# Tuning an antibody Fv against ribosomal protein uL23

The target was large ribosomal subunit protein uL23 from Candidatus Magasanikbacteria.

Target sequence: MAKVGSSVLVMPLLSEKTTLQETMGQYTFVIEDSATKVEVKKAVTALYGVKPVRVNIVRMDGKQVRFGKRMGQRANYKKAIVTLPKGKQISIHAGV

Starting Fv, with heavy (HC) and light (LC) chains each numbered sequentially: VH: EVQLVESGGGLVQPGGSLRLSCAASGYTFTKEYSHWVRQAPGKGLEWVGYNFPLIGRTNYNEKFKGRFTISSDKSKNTAYLQMNSLRAEDTAVYYCSRTTAITLSSYWGQGTLVTVSS VL: DIQMTQSPSSLSASVGDRVTITCRASQAILKYLAWYQQKPGKAPKLLIYSASTLQTGVPSRFSGSGSGTDFTLTISSLQPEDFATYYCQERFLSPYTFGQGTKVEIK

This is the structural model for those sequences.
């Protein structure tokens, strides 16, 4: 059973771009702001049973976007791009 | 216990607008993908789009882009589907569905009927 | 858009039968495929994702297989509660298209 608060993985980041990256063995997750590469590697290994060969962490700053005459800003977050060993896959695409 | 309840359906004339709501109970969340799926009477399923409020992302079936807007209100634990410029072919039961984080749990509401006719 | 074609459109079967439903994608989608069950008047229920991974709480008589363009849902021993319409859905590219459905009816 995964421990609440011990997992640094928040949610798979699912988009057309990240789905295509999965064909190259790269999987993207939204992660906690405090997460380190080591923590992400351990979390993926524990959750999916596959040890990543590499983890890259990227901070995503929110862009200001226009909604008609109004301006808004997307949320800031961190993502981890996890590279798996050649030939390994994990299942992160649930329905809908 | 997590429950999703859709509301806001009803009868509307072509060209009209409706806002559907999907209220969740049992959790306060911004860490889920919130999807809308529709099903015309006697027909199959059609994906409308999703909202992922944690990072402020929306994604739409191109068929509906420009007419439908998906949003959420975290304080009310509610997702919304704003439908504008409605057409007869938009008549369907509209379901909301939420996919929770790493556990990949999937919850569906029971749907709300939208009827577009003169 | 990716077209998803299910076969058959309907079938009649008896309790205890092995039932096989196929789904073909118009282009390769690797294993980004889900199967849903829908009973009349009810919302769809996710059965299988990633082509072969069984959703929590789904009986082990359901199984999925396939990769690329050709996918199969199998019910090893049909039960009374399994009479429903089944849909596949590609999860590879927006708009994440569903198949047209397969109705499984009691014989």
């Amino acid at each position: 059973m995964a421990k609440v608060g011990s997992s640094v993985l928040v949610m798979p980041l699912l988009s057309e771009k990240t789905t295509l990256q999965e064909t190259m063995g790269q999987y993207t997750f939204v992660i906690e702001d405090s997460a380190t590469k080591v923590e992400v590697k351990k979390a993926v290994t524990a959750l999916y049973g596959v040890k990543p060969v590499r983890v890259n962490i990227v901070r995503m700053d929110g862009k200001q976007v226009r909604f008609g005459k109004r301006m808004g800003q997307r949320a800031n977050y961190k993502k981890a791009i996890v590279t798996l060993p050649k030939g390994k896959q994990i299942s992160i695409h649930a329905g809908v | 216990e997590v429950q999703l309840v859709e509301s806001g359906g009803g009868l509307v004339q072509p060209g009209g607008s409706l806002r559907l709501s999907c209220a969740a109970s049992g959790y306060t969340f911004t860490k889920e993908y919130s999807h809308w799926v529709r099903q015309a009477p006697g027909k199959g399923l059609e994906w409308v789009g999703y909202n992922f409020p944690l990072i402020g992302r929306t994604n739409y079936n191109e068929k509906f882009k420009g007419r439908f807007t998906i949003s959420s209100d975290k304080s009310k634990n509610t997702a919304y589907l704003q439908m504008n410029s409605l057409r007869a072919e938009d008549t369907a039961v509209y379901y909301c569905s939420r996919t929770t984080a790493i556990t990949l749990s999937s919850y569906w509401g029971q749907g709300t009927l939208v009827t577009v006719s003169s | 858009d990716i077209q998803m074609t299910q076969s058959p459109s309907s079938l009649s079967a008896s309790v205890g039968d092995r039932v096989t439903i196929t789904c073909r994608a118009s282009q390769a989608i690797l294993k980004y495929l889900a199967w849903y069950q829908q009973k009349p008047g009810k919302a769809p229920k996710l059965l299988i994702y990633s082509a072969s991974t069984l959703q929590t709480g789904v009986p082990s008589r359901f199984s999925g297989s396939g990769s690329g363009t050709d996918f199969t849902l199998t019910i090893s021993s049909l039960q009374p509660e399994d009479f429903a319409t089944y849909y596949c859905q590609e999860r590879f590219l927006s708009p994440y298209t569903f198949g047209q459905g397969t109705k499984v009816e009691i014989k």

All structures and binding changes here were predicted by computer, and none was measured.

## The heavy chain beside target Val10

The binder bearing tyrosine in place of HC Leu54 was predicted to hold the target better than the start, and became the running best. In CDR-H2, leucine had touched only target Val30, whereas the ring covered Val10 too, probably a better fit to these hydrophobic strand residues.

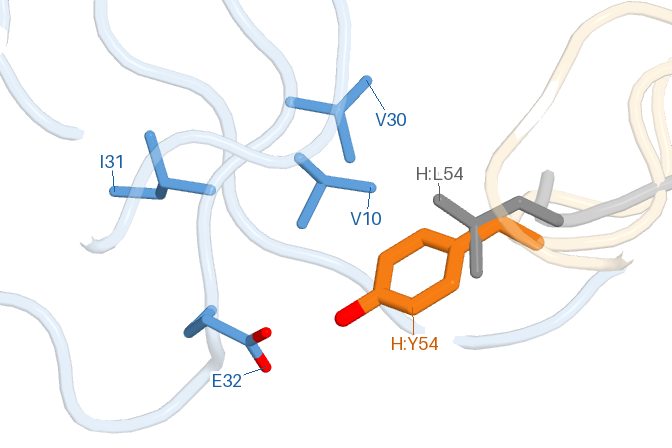
Tyrosine (orange) in place of HC Leu54 (gray), with target Val10, Val30 and Glu32 in blue. Each close-up shows one of several predicted models, with close polar atoms joined by dashes; some don't hold up in repeat predictions, and the text doesn't count them.

With phenylalanine in place of HC Lys31 and tryptophan in place of HC Ser97, modelled binding was far worse. The CDR-H1 lysine had lain against target Val10 and paired with Glu32, while the serine had hydrogen-bonded to the backbone of target Val96. No reliable pose emerged, so either lost polar contacts or added bulk could have been responsible.

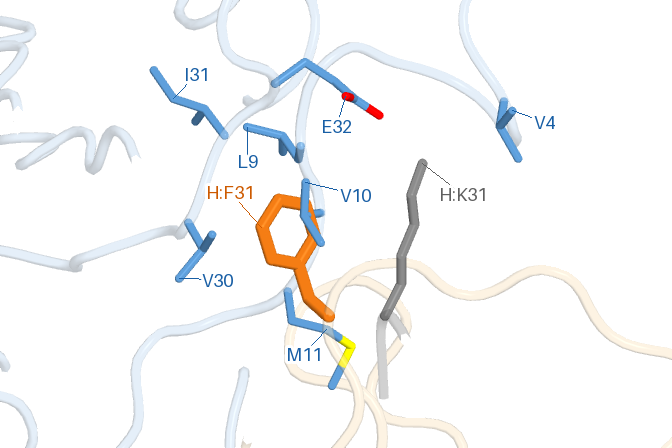
Phenylalanine in place of HC Lys31, laid onto the earlier pose near target Val10 and Glu32.

## CDR-L3 and target Glu16

Adding arginine in place of LC Phe92 and lysine in place of LC Leu93 was expected to tighten binding, and both were kept. Arginine gave up the ring's packing on target Thr19 and Leu20, only grazing Glu16 and Thr19, while lysine stayed against Glu16. Positive charge may have suited this acidic spot, though no salt bridge appeared.

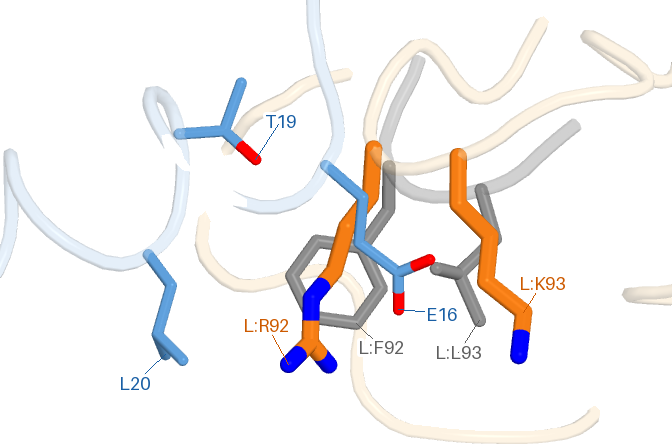
Arginine and lysine in place of LC Phe92 and Leu93, with target Glu16, Thr19 and Leu20.

Predicted affinity for the variant with methionine in place of HC Lys31 and asparagine in place of LC Lys93 went down. Packing on target Val10 and Glu16 survived, but target Glu32 lost both its salt bridge and a hydrogen bond from HC Tyr54. That plausibly mattered, although neither swap was tested alone.

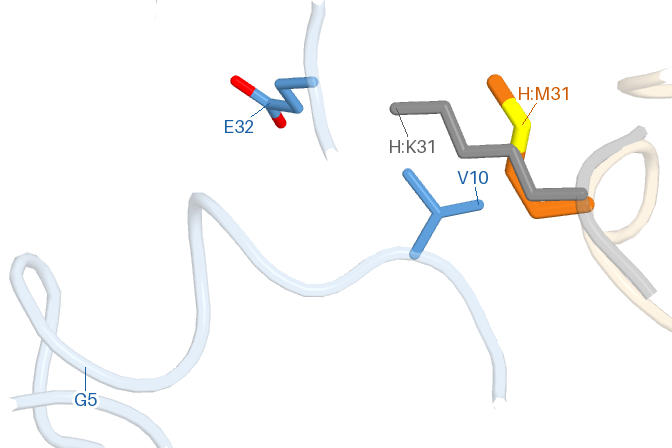
Methionine in place of HC Lys31, with target Val10 and Glu32.

## The heavy-chain loops around target Met11

Phenylalanine in place of HC Ile102 was the next swap, and computed affinity fell. The CDR-H3 isoleucine had only skimmed the target, whereas the ring settled against target Leu9 through Pro12, Phe29 and Leu47. However, the pose shifted and HC Tyr33 lost its hydrogen bonds to the backbone of target Pro12 and Leu14. The rearrangement may have cost more than the packing repaid.

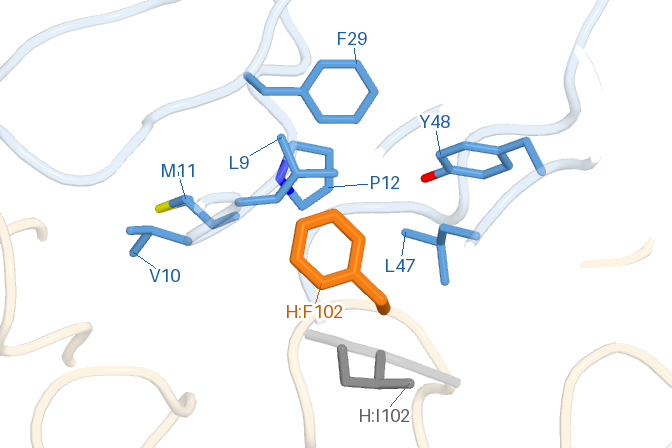
Phenylalanine in place of HC Ile102, with target Met11, Phe29 and Leu47.

A binder bearing glutamine in place of HC Phe52, tyrosine in place of HC Thr100, tryptophan in place of HC Leu104 and asparagine in place of LC Gln89 was predicted to stick less well. Glutamine kept target Met11 but lost Val30, and tryptophan traded target Pro12 and Ile92 for Leu47 and Tyr48. The other two positions remained marginal, and no single swap could be blamed.

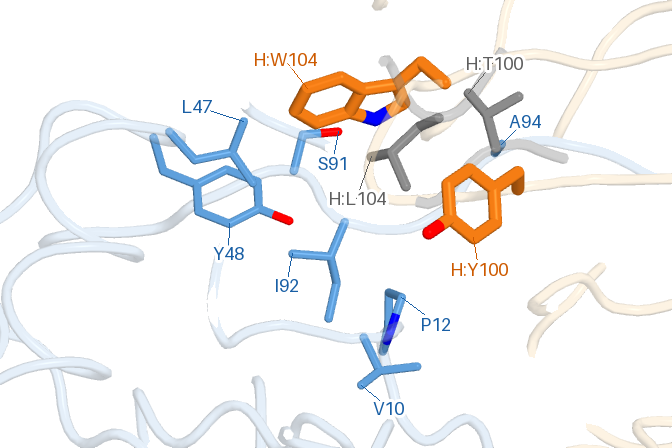
Tryptophan and tyrosine in place of HC Leu104 and Thr100, with target Val10, Leu47 and Tyr48.

With isoleucine in place of HC Tyr27, modelled binding was about equivalent to the running best, and the swap was not kept. Neither CDR-H1 residue made steady target contact. The pose shifted, and HC Tyr33 again lost its backbone bonds, perhaps offset by new ones from HC Lys31 to target Ser7 and Leu9.

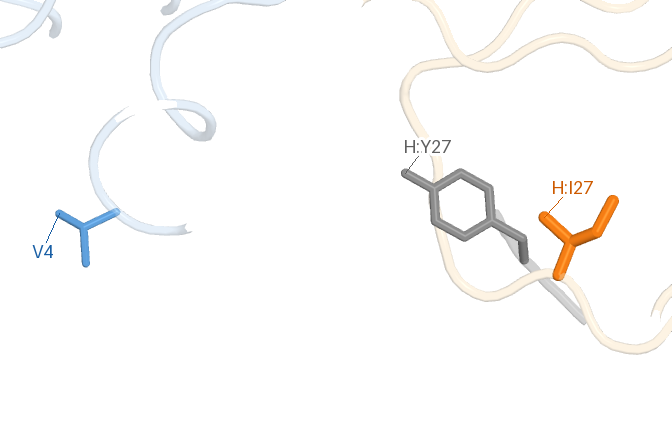
Isoleucine in place of HC Tyr27, with target Val4.

## The target's tail and the CDR-H2 edge

Adding arginine in place of HC Ser97, lysine in place of LC Tyr49, asparagine in place of LC Thr53 and tryptophan in place of LC Tyr96 was expected to weaken binding. In a shifted pose, arginine kept the backbone bond to target Val96 and tryptophan reached Gly95. Lysine exchanged target Ser91 and Ala94 for His93, and asparagine dropped a hydrogen bond to Ser91. Releasing that stretch of the C-terminal tail may have contributed.

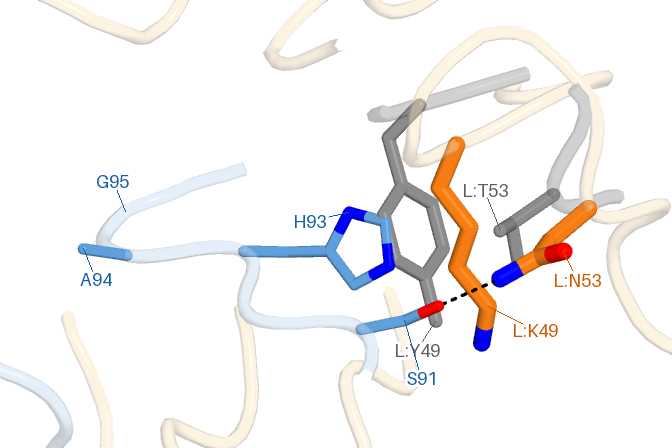
Lysine and asparagine in place of LC Tyr49 and Thr53, with target Ser91, His93 and Ala94.

Predicted affinity with leucine back in place of HC Tyr54 and methionine in place of LC Leu30 went down. Methionine gained packing on target Thr19 and Thr23, but leucine rested on target Tyr77, abandoning Val10, Val30 and the bond to Glu32. Given the first variant, the missing tyrosine was the likelier cause.

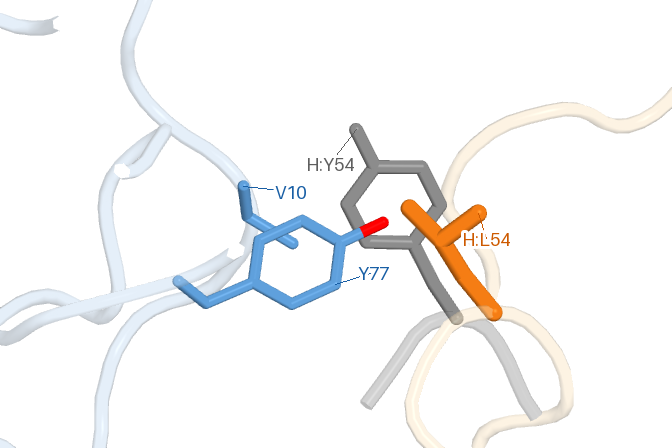
Leucine in place of HC Tyr54, with the old binder laid onto the new pose near target Val10 and Tyr77.

## The light chain between helix and tail

The binder was next modified with leucine in place of LC Tyr32, and its computed affinity fell sharply. This CDR-L1 tyrosine had lain against target Thr19, Glu22 and His93, hydrogen-bonding to Glu22 and the Thr19 backbone. Leucine could supply neither bond, but the pose was too uncertain to show what it did instead.

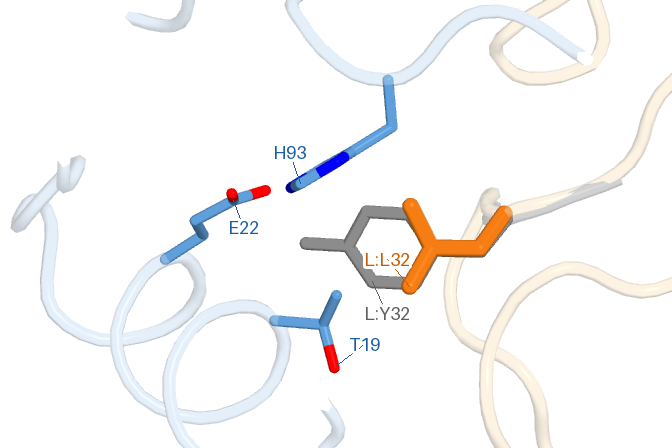
Leucine in place of LC Tyr32, laid onto the earlier pose near target Thr19, Glu22 and His93.

The binder bearing serine in place of LC Tyr49 was predicted to hold on less well. The framework ring had covered target Ser91 and Ala94, whereas serine merely brushed His93 and Gly95. It was probably too small to support the tail.

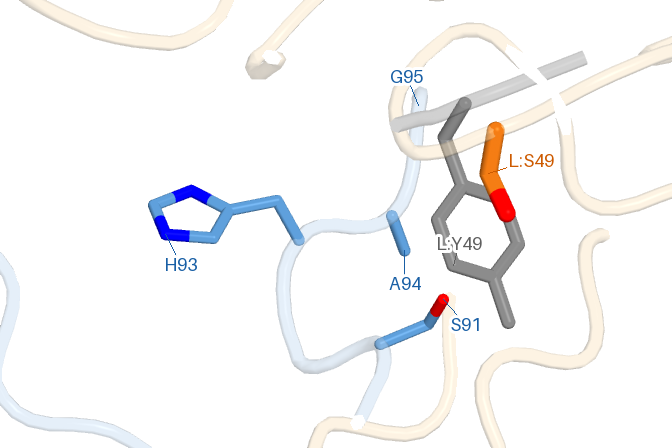
Serine in place of LC Tyr49, with target Ser91, His93 and Ala94.

## CDR-H3 and the cleft between the chains

With tyrosine in place of HC Phe52, valine in place of HC Ile102, phenylalanine in place of LC Gln89 and arginine in place of LC Lys93, modelled binding was worse. Each made new contacts on the target: tyrosine bonded to the Val10 backbone, valine met Leu9 and Met11, phenylalanine covered Gly95 and Val96, and arginine formed a salt bridge with Glu16. Yet the pose moved, and HC Tyr33 lost target Met11 and both backbone bonds, possibly outweighing those gains.

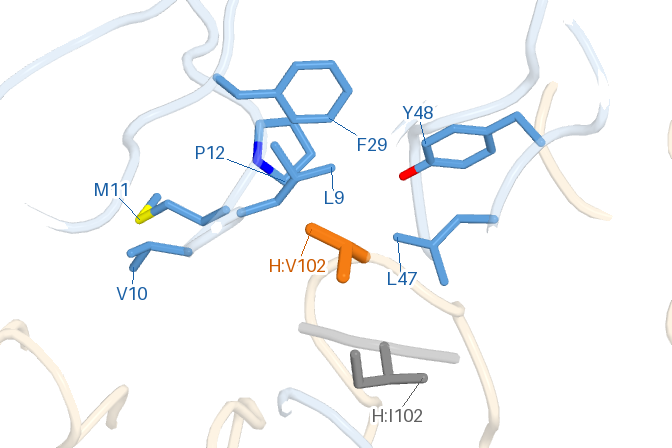
Valine in place of HC Ile102, with target Leu9, Met11 and Tyr48.

Adding valine in place of HC Ile102 with leucine in place of LC Tyr49 was expected to loosen binding. Valine reached target Met11, Phe29 and Leu47 in a shifted pose, but leucine only grazed target His93. As with serine, losing the ring's hold on the tail was a plausible cause.

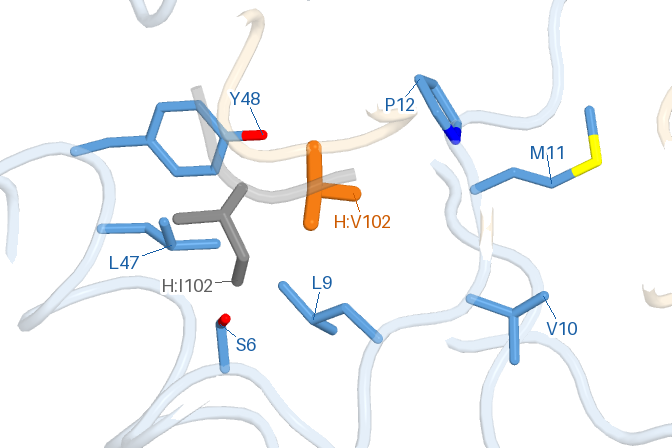
Valine in place of HC Ile102, with target Met11 and Leu47.

Predicted affinity with leucine in place of HC Glu32 and tyrosine in place of LC Ala34 dropped steeply. Neither original residue had made much target contact. The new ring met target Ala94, but the pose shifted, and target Gly95 and Val96 lost contacts with LC Leu46, LC Tyr36 and HC Trp108. The tyrosine probably crowded the cleft holding the tail.

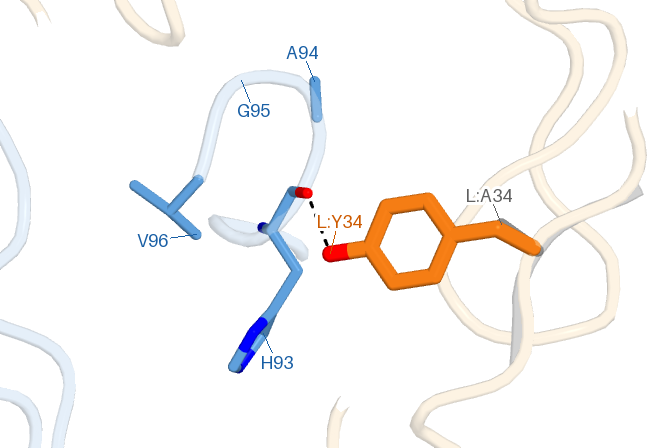
Tyrosine in place of LC Ala34, with target His93 through Val96.

## CDR-L1 and target Glu22

Serine in place of LC Tyr32 came next, and computed affinity fell. Serine still touched target His93 but lost Thr19 and Glu22, suggesting that a hydroxyl needed the ring's reach. The contacts did not explain why it cost less than leucine.

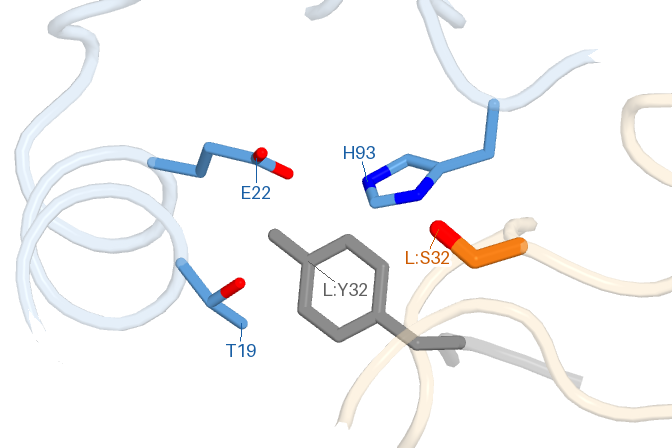
Serine in place of LC Tyr32, with target Thr19, Glu22 and His93.

## The hydrophobic patch and its rim

The binder bearing methionine in place of HC Ala101 was predicted to stick about as well as the running best, and was not carried forward. Alanine had touched only target Met11, while methionine spread across Leu9 through Pro12, Phe29, Leu47 and Tyr48. Why so much extra packing brought nothing was unclear.

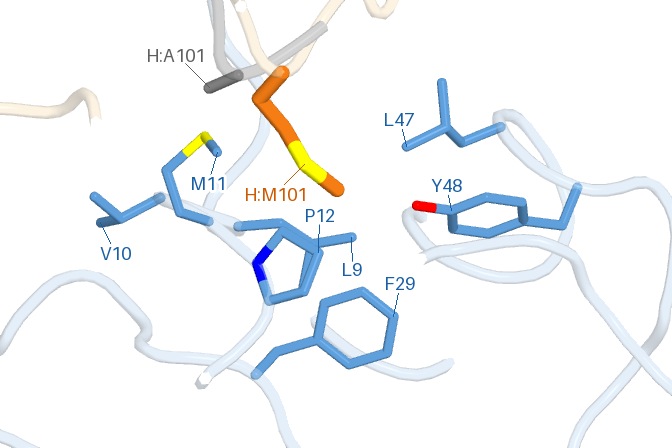
Methionine in place of HC Ala101, with target Met11, Phe29, Leu47 and Tyr48.

With aspartate in place of HC Thr100, phenylalanine in place of HC Ile102, leucine in place of LC Lys31 and phenylalanine in place of LC Lys93, modelled binding was better, giving a new running best. HC Phe102 covered target Ser6, Leu9 through Pro12, Phe29 and Leu47, and LC Phe93 stayed against target Glu16. Aspartate and leucine made no steady contact, and LC Lys31's hydrogen bond to target Gln89 disappeared. Since HC Phe102 alone had been unfavorable, the gain apparently depended on one or more accompanying swaps.

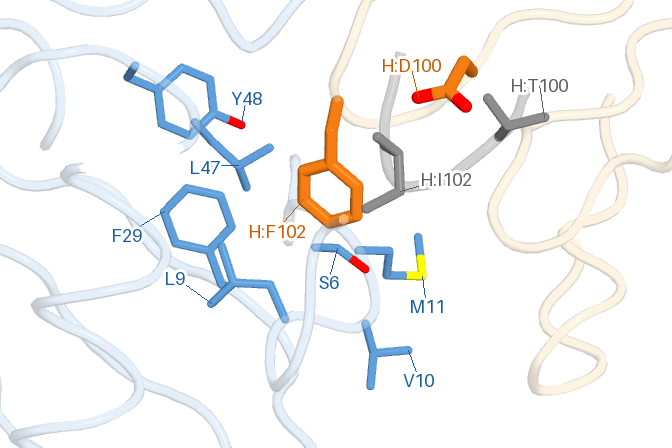
Phenylalanine and aspartate in place of HC Ile102 and Thr100, with target Leu9, Met11, Phe29 and Leu47.

Adding methionine in place of HC Arg57, lysine in place of LC Leu31, aspartate in place of LC Ser52 and leucine in place of LC Arg92 was expected to weaken binding. Methionine kept target Met11 and added Tyr77, while leucine touched target Thr19 without arginine's hydrogen bond. The other two made no lasting contact, and the pose shifted, leaving the cause unresolved.

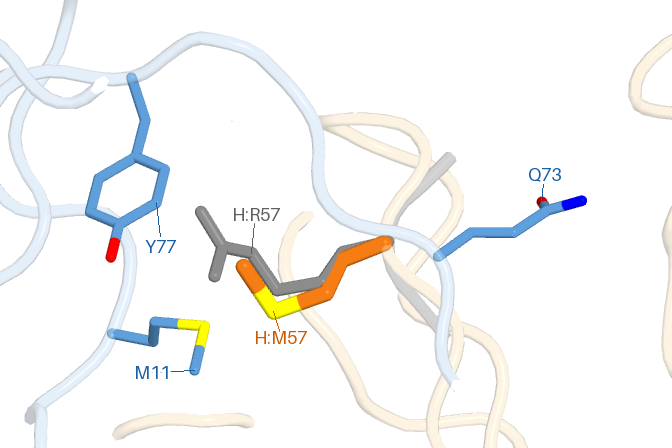
Methionine in place of HC Arg57, with the old binder laid onto the new pose near target Met11 and Tyr77.

## The whole interface

The best design overall carried HC Tyr54, Asp100 and Phe102 with LC Leu31, Arg92 and Phe93. Its predicted binding was far better than the start's, with moderate confidence in the modelled interface.

Final sequence: VH: EVQLVESGGGLVQPGGSLRLSCAASGYTFTKEYSHWVRQAPGKGLEWVGYNFPYIGRTNYNEKFKGRFTISSDKSKNTAYLQMNSLRAEDTAVYYCSRTDAFTLSSYWGQGTLVTVSS VL: DIQMTQSPSSLSASVGDRVTITCRASQAILLYLAWYQQKPGKAPKLLIYSASTLQTGVPSRFSGSGSGTDFTLTISSLQPEDFATYYCQERRFSPYTFGQGTKVEIK

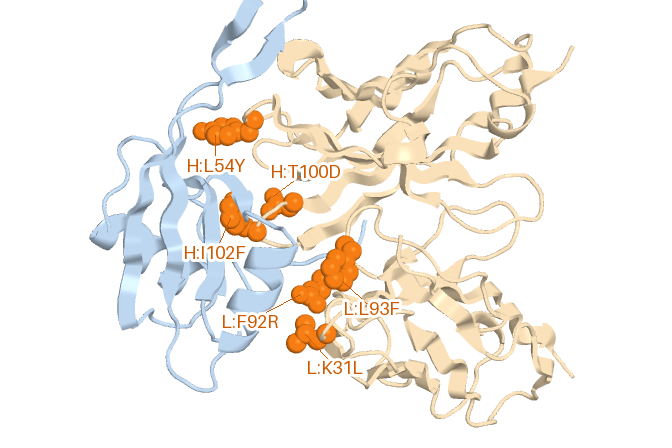
The final complex, with the target pale blue, the binder pale orange and side chains that differ from the start as orange spheres.

On the target's strands, the predictions favored hydrophobic cover with polar partners at the edge: tyrosine at HC 54 and lysine at HC 31, both engaging target Val10 and Glu32, with HC Tyr33 and Phe52 against target Met11. Phenylalanine at HC 102 filled the patch around target Phe29 and Leu47, but was favored only in combination.

At the target's helix, they favored tyrosine at LC 32, bonding to target Thr19 and Glu22. Arginine at LC 92 belonged to an improved pair, while LC 93 did not require a positive charge. The target's tail was best served by tyrosine at LC 49 and an uncrowded cleft offering hydrogen bonds to the backbone of target Val96.

The predictions argued against removing those light-chain tyrosines and, less directly, against losing the charge of HC Lys31 or adding bulk at LC 34 or HC 97. Extra packing alone was a poor guide to predicted affinity, especially when it displaced the rest of the interface.